A nanobody against a fungal PEBP-like protein

The target, a PEBP-like protein from leotiomyceta or possibly one domain of it, is: MPAQAVSTALAALEEDPSKALGLSFAKNANIQPGQFIPRADALSAPTLSLPTSTTSPSQTYLVICLDLDPPFASFPFAGPINHWLQSAFRLSPPSSSSPSSANNNLITTDPFIINYFRPGPPPGAGPHRYLFLLYEQPENFDVKDHAPKDGKEVGVLPRIRWDLEGWERRVGVGGVVAANWFRSK

The starting binder, a nanobody of 122 residues, is: QVQLVESGGGLVQAGGSLRLSCAASGRGFIIITMGWFRQAPGKERDIVAAIEMPTGDTYYADSVKGRFTISRDNAKNTVYLQMNSLKPEDTAVYYCNAIYVDLRSDSFGTSWGQGTQVTVSS

Modelled complex:
Amino acid sequence: MPAQAVSTALAALEEDPSKALGLSFAKNANIQPGQFIPRADALSAPTLSLPTSTTSPSQTYLVICLDLDPPFASFPFAGPINHWLQSAFRLSPPSSSSPSSANNNLITTDPFIINYFRPGPPPGAGPHRYLFLLYEQPENFDVKDHAPKDGKEVGVLPRIRWDLEGWERRVGVGGVVAANWFRSK
Amino acid sequence: QVQLVESGGGLVQAGGSLRLSCAASGRGFIIITMGWFRQAPGKERDIVAAIEMPTGDTYYADSVKGRFTISRDNAKNTVYLQMNSLKPEDTAVYYCNAIYVDLRSDSFGTSWGQGTQVTVSS
Repeated sequence: MPAQAVSTALAALEEDPSKALGLSFAKNANIQPGQFIPRADALSAPTLSLPTSTTSPSQTYLVICLDLDPPFASFPFAGPINHWLQSAFRLSPPSSSSPSSANNNLITTDPFIINYFRPGPPPGAGPHRYLFLLYEQPENFDVKDHAPKDGKEVGVLPRIRWDLEGWERRVGVGGVVAANWFRSK
Repeated sequence: QVQLVESGGGLVQAGGSLRLSCAASGRGFIIITMGWFRQAPGKERDIVAAIEMPTGDTYYADSVKGRFTISRDNAKNTVYLQMNSLKPEDTAVYYCNAIYVDLRSDSFGTSWGQGTQVTVSS
């Protein structure tokens, strides 16, 4: 059974795609839910933006990226695989060259908790679904309690069969506040 | 690299049975899934059955449910496909597949066998 947050986020996006979390890669701006993105266009983490203006400009966010379909969509026994966990996203300050321009772009200076891992379905697989979930960061969250102490990139084994519901409970996040997804191969 | 050695294919009359075997070998790997795919002439390679090696959880394509059984022997890193009530449409080259973690490079790997022909005559 998929985690409740995954099922809820996918259903909400189908009902109203205009509230999708903003995702952009250099060659693929404003990714729509379910859009196909070649793996070569997703080698580095996407730029994130809030789907609507916020009344809480100091709010910080956590992001998780999950591959829902490994190794194959017809038997996704290794799934979900955690492809990214990053904290302390916040609204980007206005540019000094364009200080009046409104934007909903999110930036972070925190170290990764789980470094971004590009899409990589195995040969012979069809496209996998890569789901991004945005959460409000709890005030008691400290990245030092979660990030690798040595700063080394996270291996494959801790990412497999990611226990999203367990993580949500341990960190104390609320419900997902925005989501989006793309297919990649 | 994980190497896969397949055996057990052949020619059989409709209604008959065959048992395929696939043994995985190599050091420094953790096998996550093993399974069987098949490819008929002019068709794409399709999944037949798969098993998650640590748990024994199985999957079967609808076309083979109730006729085929996948099983594992974790001590030997080996999977078996028992194929009963064979039909002419089961004729294909059957490929063993493994998905694994390579502990030295800390990455996923995929291996395929060379394939074994299964021919079901009417």

The site consists mostly of loops. One stretch of the target presents P71, F72, S74, F75, F77 and A78, with I81 on a strand just beyond. Another presents P122 and P123, and a third runs from G155 and V156 through the helical L157 to I160 and R161. The nanobody, numbered sequentially rather than by an antibody scheme, meets the phenylalanines largely with its framework and CDR2, while CDR3 reaches from F72 to the prolines and the V156 region.

Nothing here is measured in a laboratory: all structures and outcomes are computed predictions. Each variant is built on, and compared with, the best design so far, called the incumbent.

If D106T is made in CDR3 of the starting binder, predicted binding drops sharply. The aspartate lies against target G155 and hydrogen bonds to the backbone of V156. The threonine variant cannot be placed reliably, so its contacts are unknown, but a short, neutral side chain may be unable to reproduce that bond. The starting design stays.

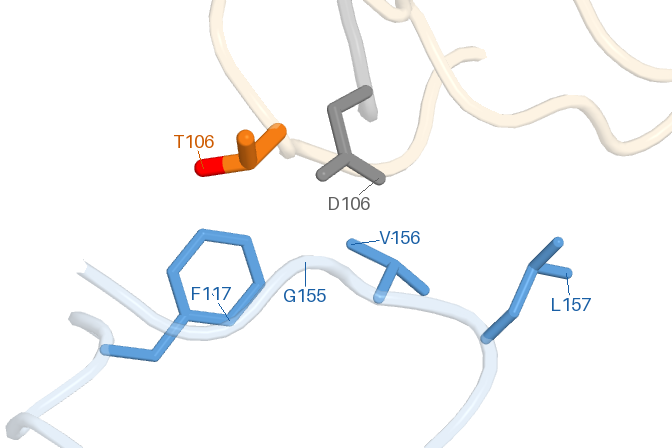
D106T beside target G155, V156 and L157, with the old side chain in gray, the new one in orange and target residues in blue. Throughout, dashed lines are the polar contacts of just the one model drawn; the description keeps to bonds found in a majority of the models.

For the A50P + I99L variant, we would expect weaker binding than the incumbent's. In CDR2, proline meets target F75 just as alanine does. In CDR3, I99 spans target P71, F72 and P122, whereas leucine reaches only P71. Moving the branch point along the side chain may spoil the fit, though proline's backbone constraint could also be responsible. Neither mutation is kept.

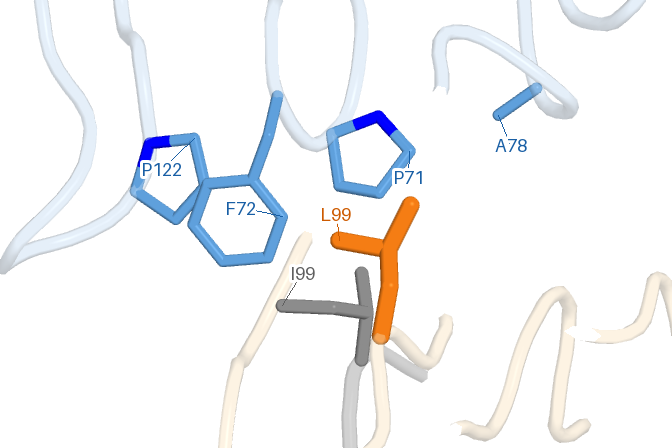
I99L with target P71, F72, A78 and P122.

Comparing P54K with the incumbent, the predicted advantage goes to the variant. Neither proline nor lysine makes a lasting target contact from this CDR2 position, although binder T33 gains one with target P71. Removing proline may let the loop settle differently, but the contacts offer no direct explanation. P54K is carried forward.

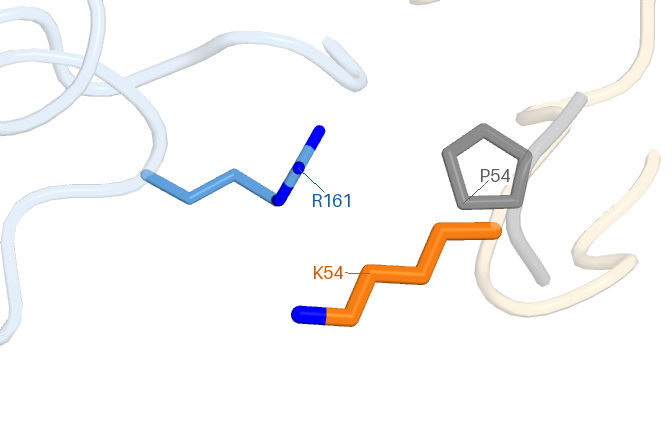
P54K with target R161.

Consider G109L, which is predicted to worsen binding greatly. This CDR3 position stays clear of the target with either residue, yet binder T33 loses target P71 and binder V101 loses target V156. Glycine may permit a backbone shape or a close fit within the nanobody that leucine disturbs. It is retained.

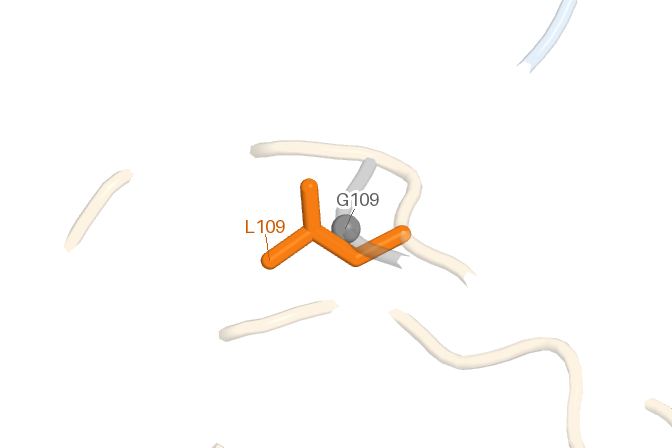
G109L, with no target residue near enough to be drawn.

With E52D in CDR2, predicted binding goes up. In the incumbent, glutamate rests against target F77 but lacks the salt bridge to R161 seen in the starting model. Aspartate keeps F77 and forms that bridge, suggesting that the shorter side chain positions its charge better. The gain comes even though binder K54 approaches the similarly charged R161 and binder I32 loses target I160. The incumbent now carries P54K + E52D.

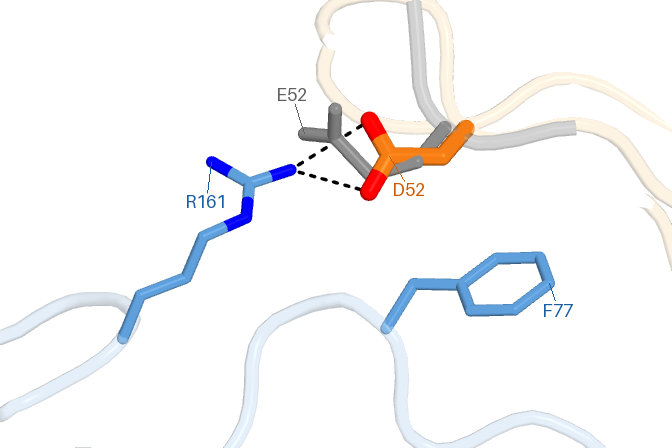
E52D with target F77 and R161.

For F108I, we would expect much weaker binding than the incumbent's. The CDR3 phenylalanine touches target I81, V156 and I160, while isoleucine reaches only the latter two. Binder T33 also loses target P71, though binder Y59 gains F77. Hydrophobicity alone seems insufficient here: the ring probably supplies the reach needed to fill this patch. F108 stays.

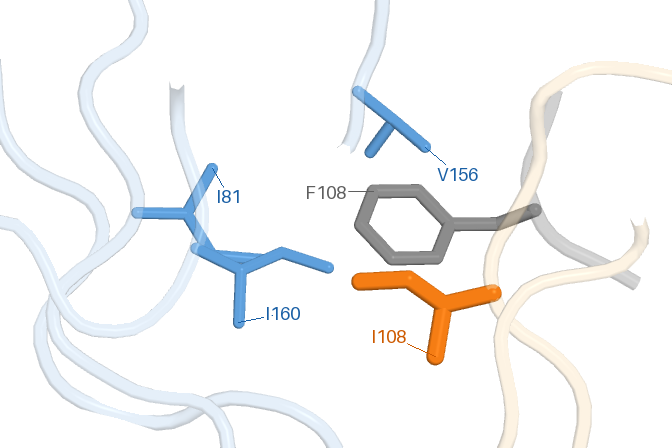
F108I with target I81, V156 and I160.

Between D106F and the incumbent, the prediction strongly favors the incumbent. Phenylalanine lies against target L157 and bonds to V156 through its own backbone, but the G155 contact and the aspartate's hydrogen bond are gone. Since both a small polar residue and a large aromatic one fare badly here, the carboxylate itself is probably what suits this exposed stretch of target backbone.

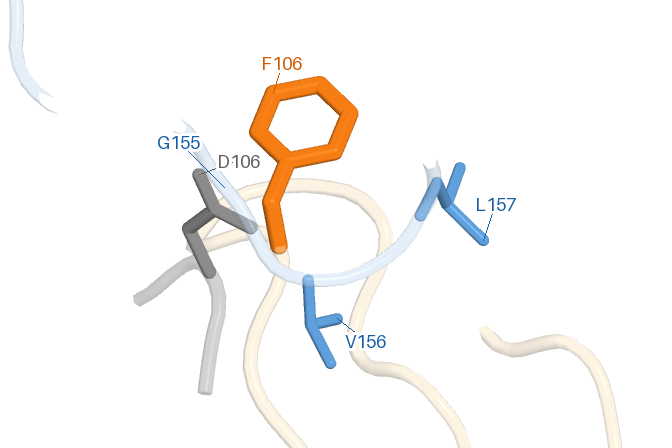
D106F with target G155, V156 and L157.

Consider V101I, which is expected to leave binding about the same. Both side chains reach from CDR3 to target V156 and L157. Isoleucine preserves valine's branching near the backbone, and its extra carbon appears to fit without finding a new partner. The incumbent keeps valine.

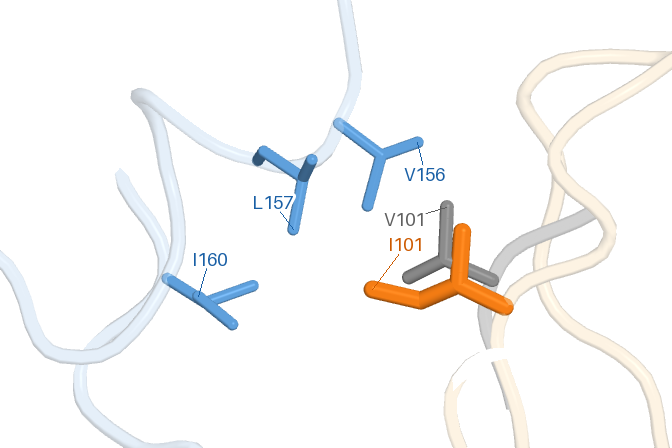
V101I with target V156, L157 and I160.

If N97V is made at the base of CDR3, predicted binding goes down. Asparagine only grazes target F72 in the incumbent. Valine instead meets target F75, while binder D52 loses F77. A nonpolar residue might seem a natural match for these rings, but the new contact apparently fails to compensate for disturbing the surrounding fit. N97 remains.

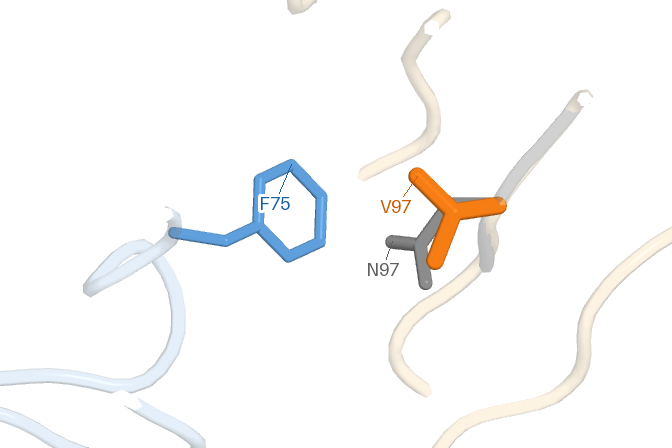
N97V with target F75, the old binder superimposed on the new pose.

For A50G + N97E, we would expect binding to fall far below the incumbent's. Alanine sits against target F75, whereas glycine merely brushes F75 and F77. Glutamate engages target F72 more fully than asparagine does, but brings a charge to a nonpolar surface. Binder F37 loses F75 and binder I99 loses F72, although binder I32 gains target A78 and I160, and binder T33 gains F75. The missing methyl group, the added charge or both could be responsible, and neither mutation is kept.

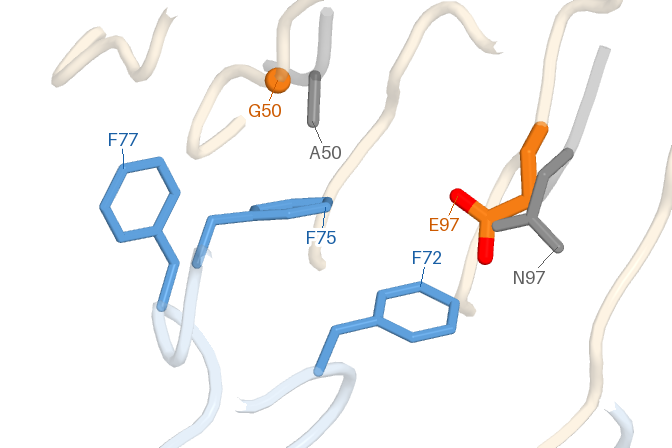
A50G + N97E with target F72, F75 and F77.

Setting Y59R + S107N against the incumbent gives the incumbent the predicted advantage. In CDR2, tyrosine lies along target S74 and F75. Arginine hydrogen bonds to the S74 backbone and touches F75 and F77, but binder F37 loses F75. In CDR3, position 107 only skims target V156 with either residue. A ring at 59 may suit this surface better than a flexible, charged chain, though the two mutations cannot be separated.

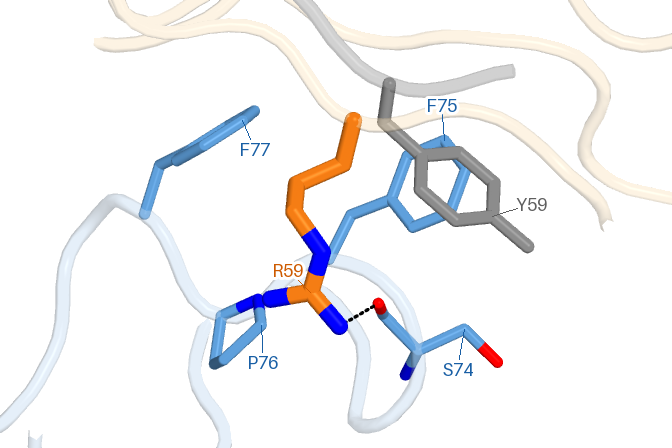
Y59R with target S74, F75, P76 and F77.

Consider T110I, which is predicted to weaken binding severely. The CDR3 threonine rests on target P123 in the incumbent. Isoleucine, although larger, makes only glancing contact with P122 and P123, and binder F37 loses target F75. This edge of the site may prefer a polar group to added hydrocarbon. The mutation is dropped.

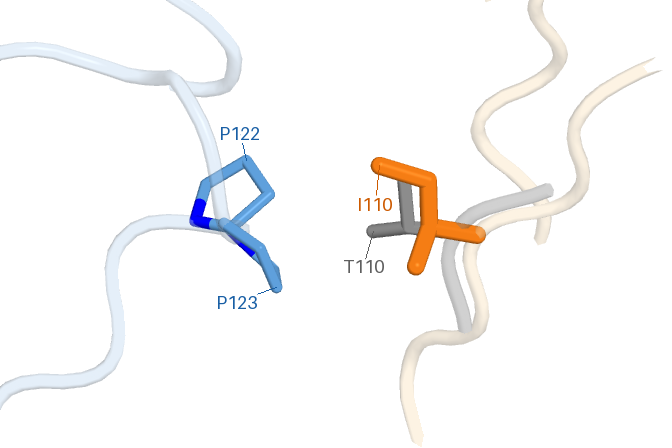
T110I with target P122 and P123.

With Y59N + V101M, predicted binding falls steeply. The mutations replace the ring lying on target S74 and F75 and the compact side chain lying on target V156 and L157. No dependable bound arrangement emerges, so the new contacts cannot be read. Either the smaller asparagine or the longer, more flexible methionine could be the cause, and the incumbent stands.

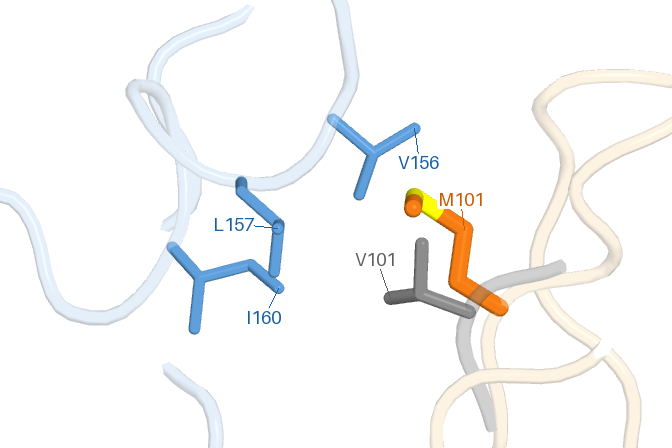
V101M with target V156, L157 and I160.

For D52I + S107M, we would expect far weaker binding than the incumbent's. Isoleucine touches target F77 and R161 but cannot form aspartate's salt bridge, and binder D57 pairs with R161 instead. The nanobody shifts: position 107 leaves target V156 to graze target R39 and R118, binder F37 loses both F72 and F75, and binder T33 loses P71. Losing the charge at 52 plausibly unsettles the pose, but methionine may contribute. Both mutations are discarded.

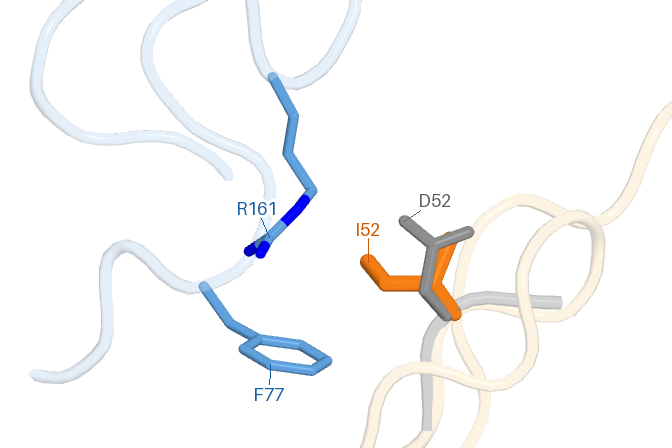
D52I with target F77 and R161, the old binder overlaid on the new pose.

In S105L + T110Q against the incumbent, the predicted edge belongs to the variant. CDR3 position 105 has no persistent target contact as serine or leucine. At 110, threonine's contact with target P123 becomes a hydrogen bond from glutamine to that residue's backbone. A longer polar side chain reaching the carbonyl would fit with the poor result for isoleucine, although an indirect effect of L105 cannot be excluded. Both mutations join the incumbent.

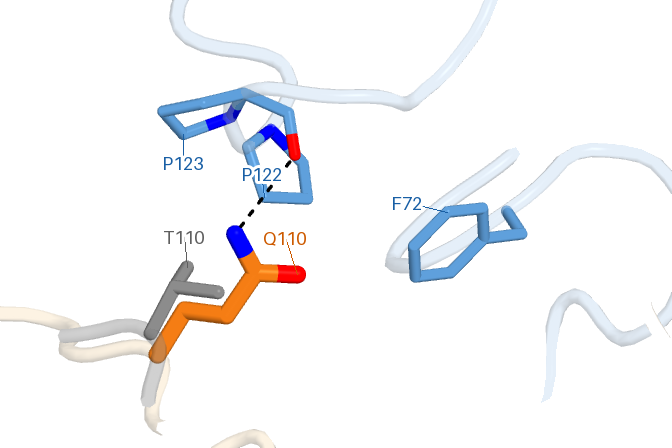
T110Q with target F72, P122 and P123.

Consider Y59F, which is expected to make little difference to binding. Phenylalanine retains tyrosine's contacts with target S74 and F75. The hydroxyl therefore seems dispensable, consistent with the ring doing the work at this position. The incumbent keeps tyrosine.

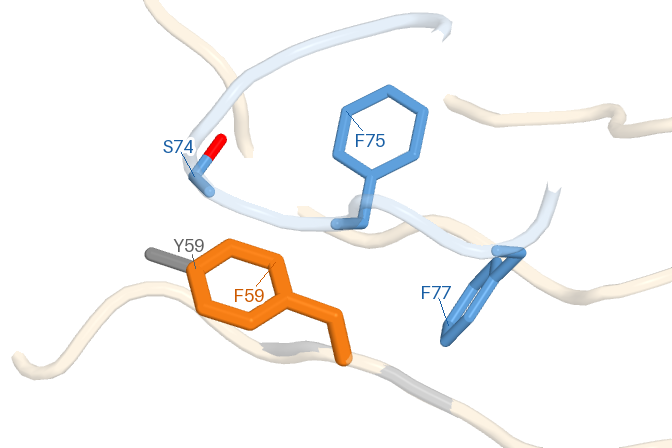
Y59F with target S74, F75 and F77.

The best design overall carries E52D + P54K + S105L + T110Q. It is predicted to bind far better than the starting nanobody, and its interface is modelled with confidence. Its sequence is: QVQLVESGGGLVQAGGSLRLSCAASGRGFIIITMGWFRQAPGKERDIVAAIDMKTGDTYYADSVKGRFTISRDNAKNTVYLQMNSLKPEDTAVYYCNAIYVDLRLDSFGQSWGQGTQVTVSS

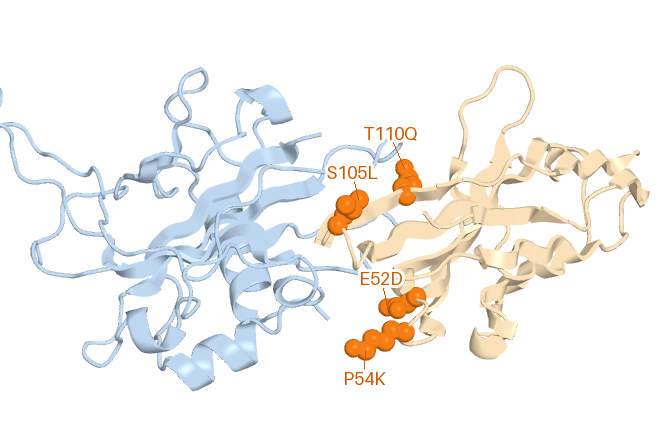
The final complex, with the target in pale blue, the binder in pale orange and the side chains that differ from the start as orange spheres.

Against this target, the predictions favor a closely fitted nonpolar surface with a few well-placed polar groups. Target F72, F75 and F77 are covered by binder T33, F37, I47, A50, D52, D57 and Y59, with tyrosine or phenylalanine serving equally at 59. Binder I99 spans target P71, F72 and P122. On the other side, binder F108 provides the large ring for target I81, V156 and I160, valine or isoleucine at 101 fits V156 and L157, and binder I30 also covers L157.

Among polar groups, the predictions favor aspartate at 106 for the target's V156 backbone and aspartate at 52 for its R161. Glutamine at 110 reaches the target's P123 backbone, though it is supported only in combination with L105. Lysine is preferred to proline at 54, despite lying against target R161 in the final model.

The predictions argue against replacing D106, shrinking F108, putting a bulky residue at G109, or exchanging N97 or T110 for a branched hydrocarbon. Evidence from paired mutations also cautions against removing the charge at 52 or the ring at 59, and against altering A50 or I99. Added hydrophobicity alone is not reliably favored, even on this largely nonpolar site.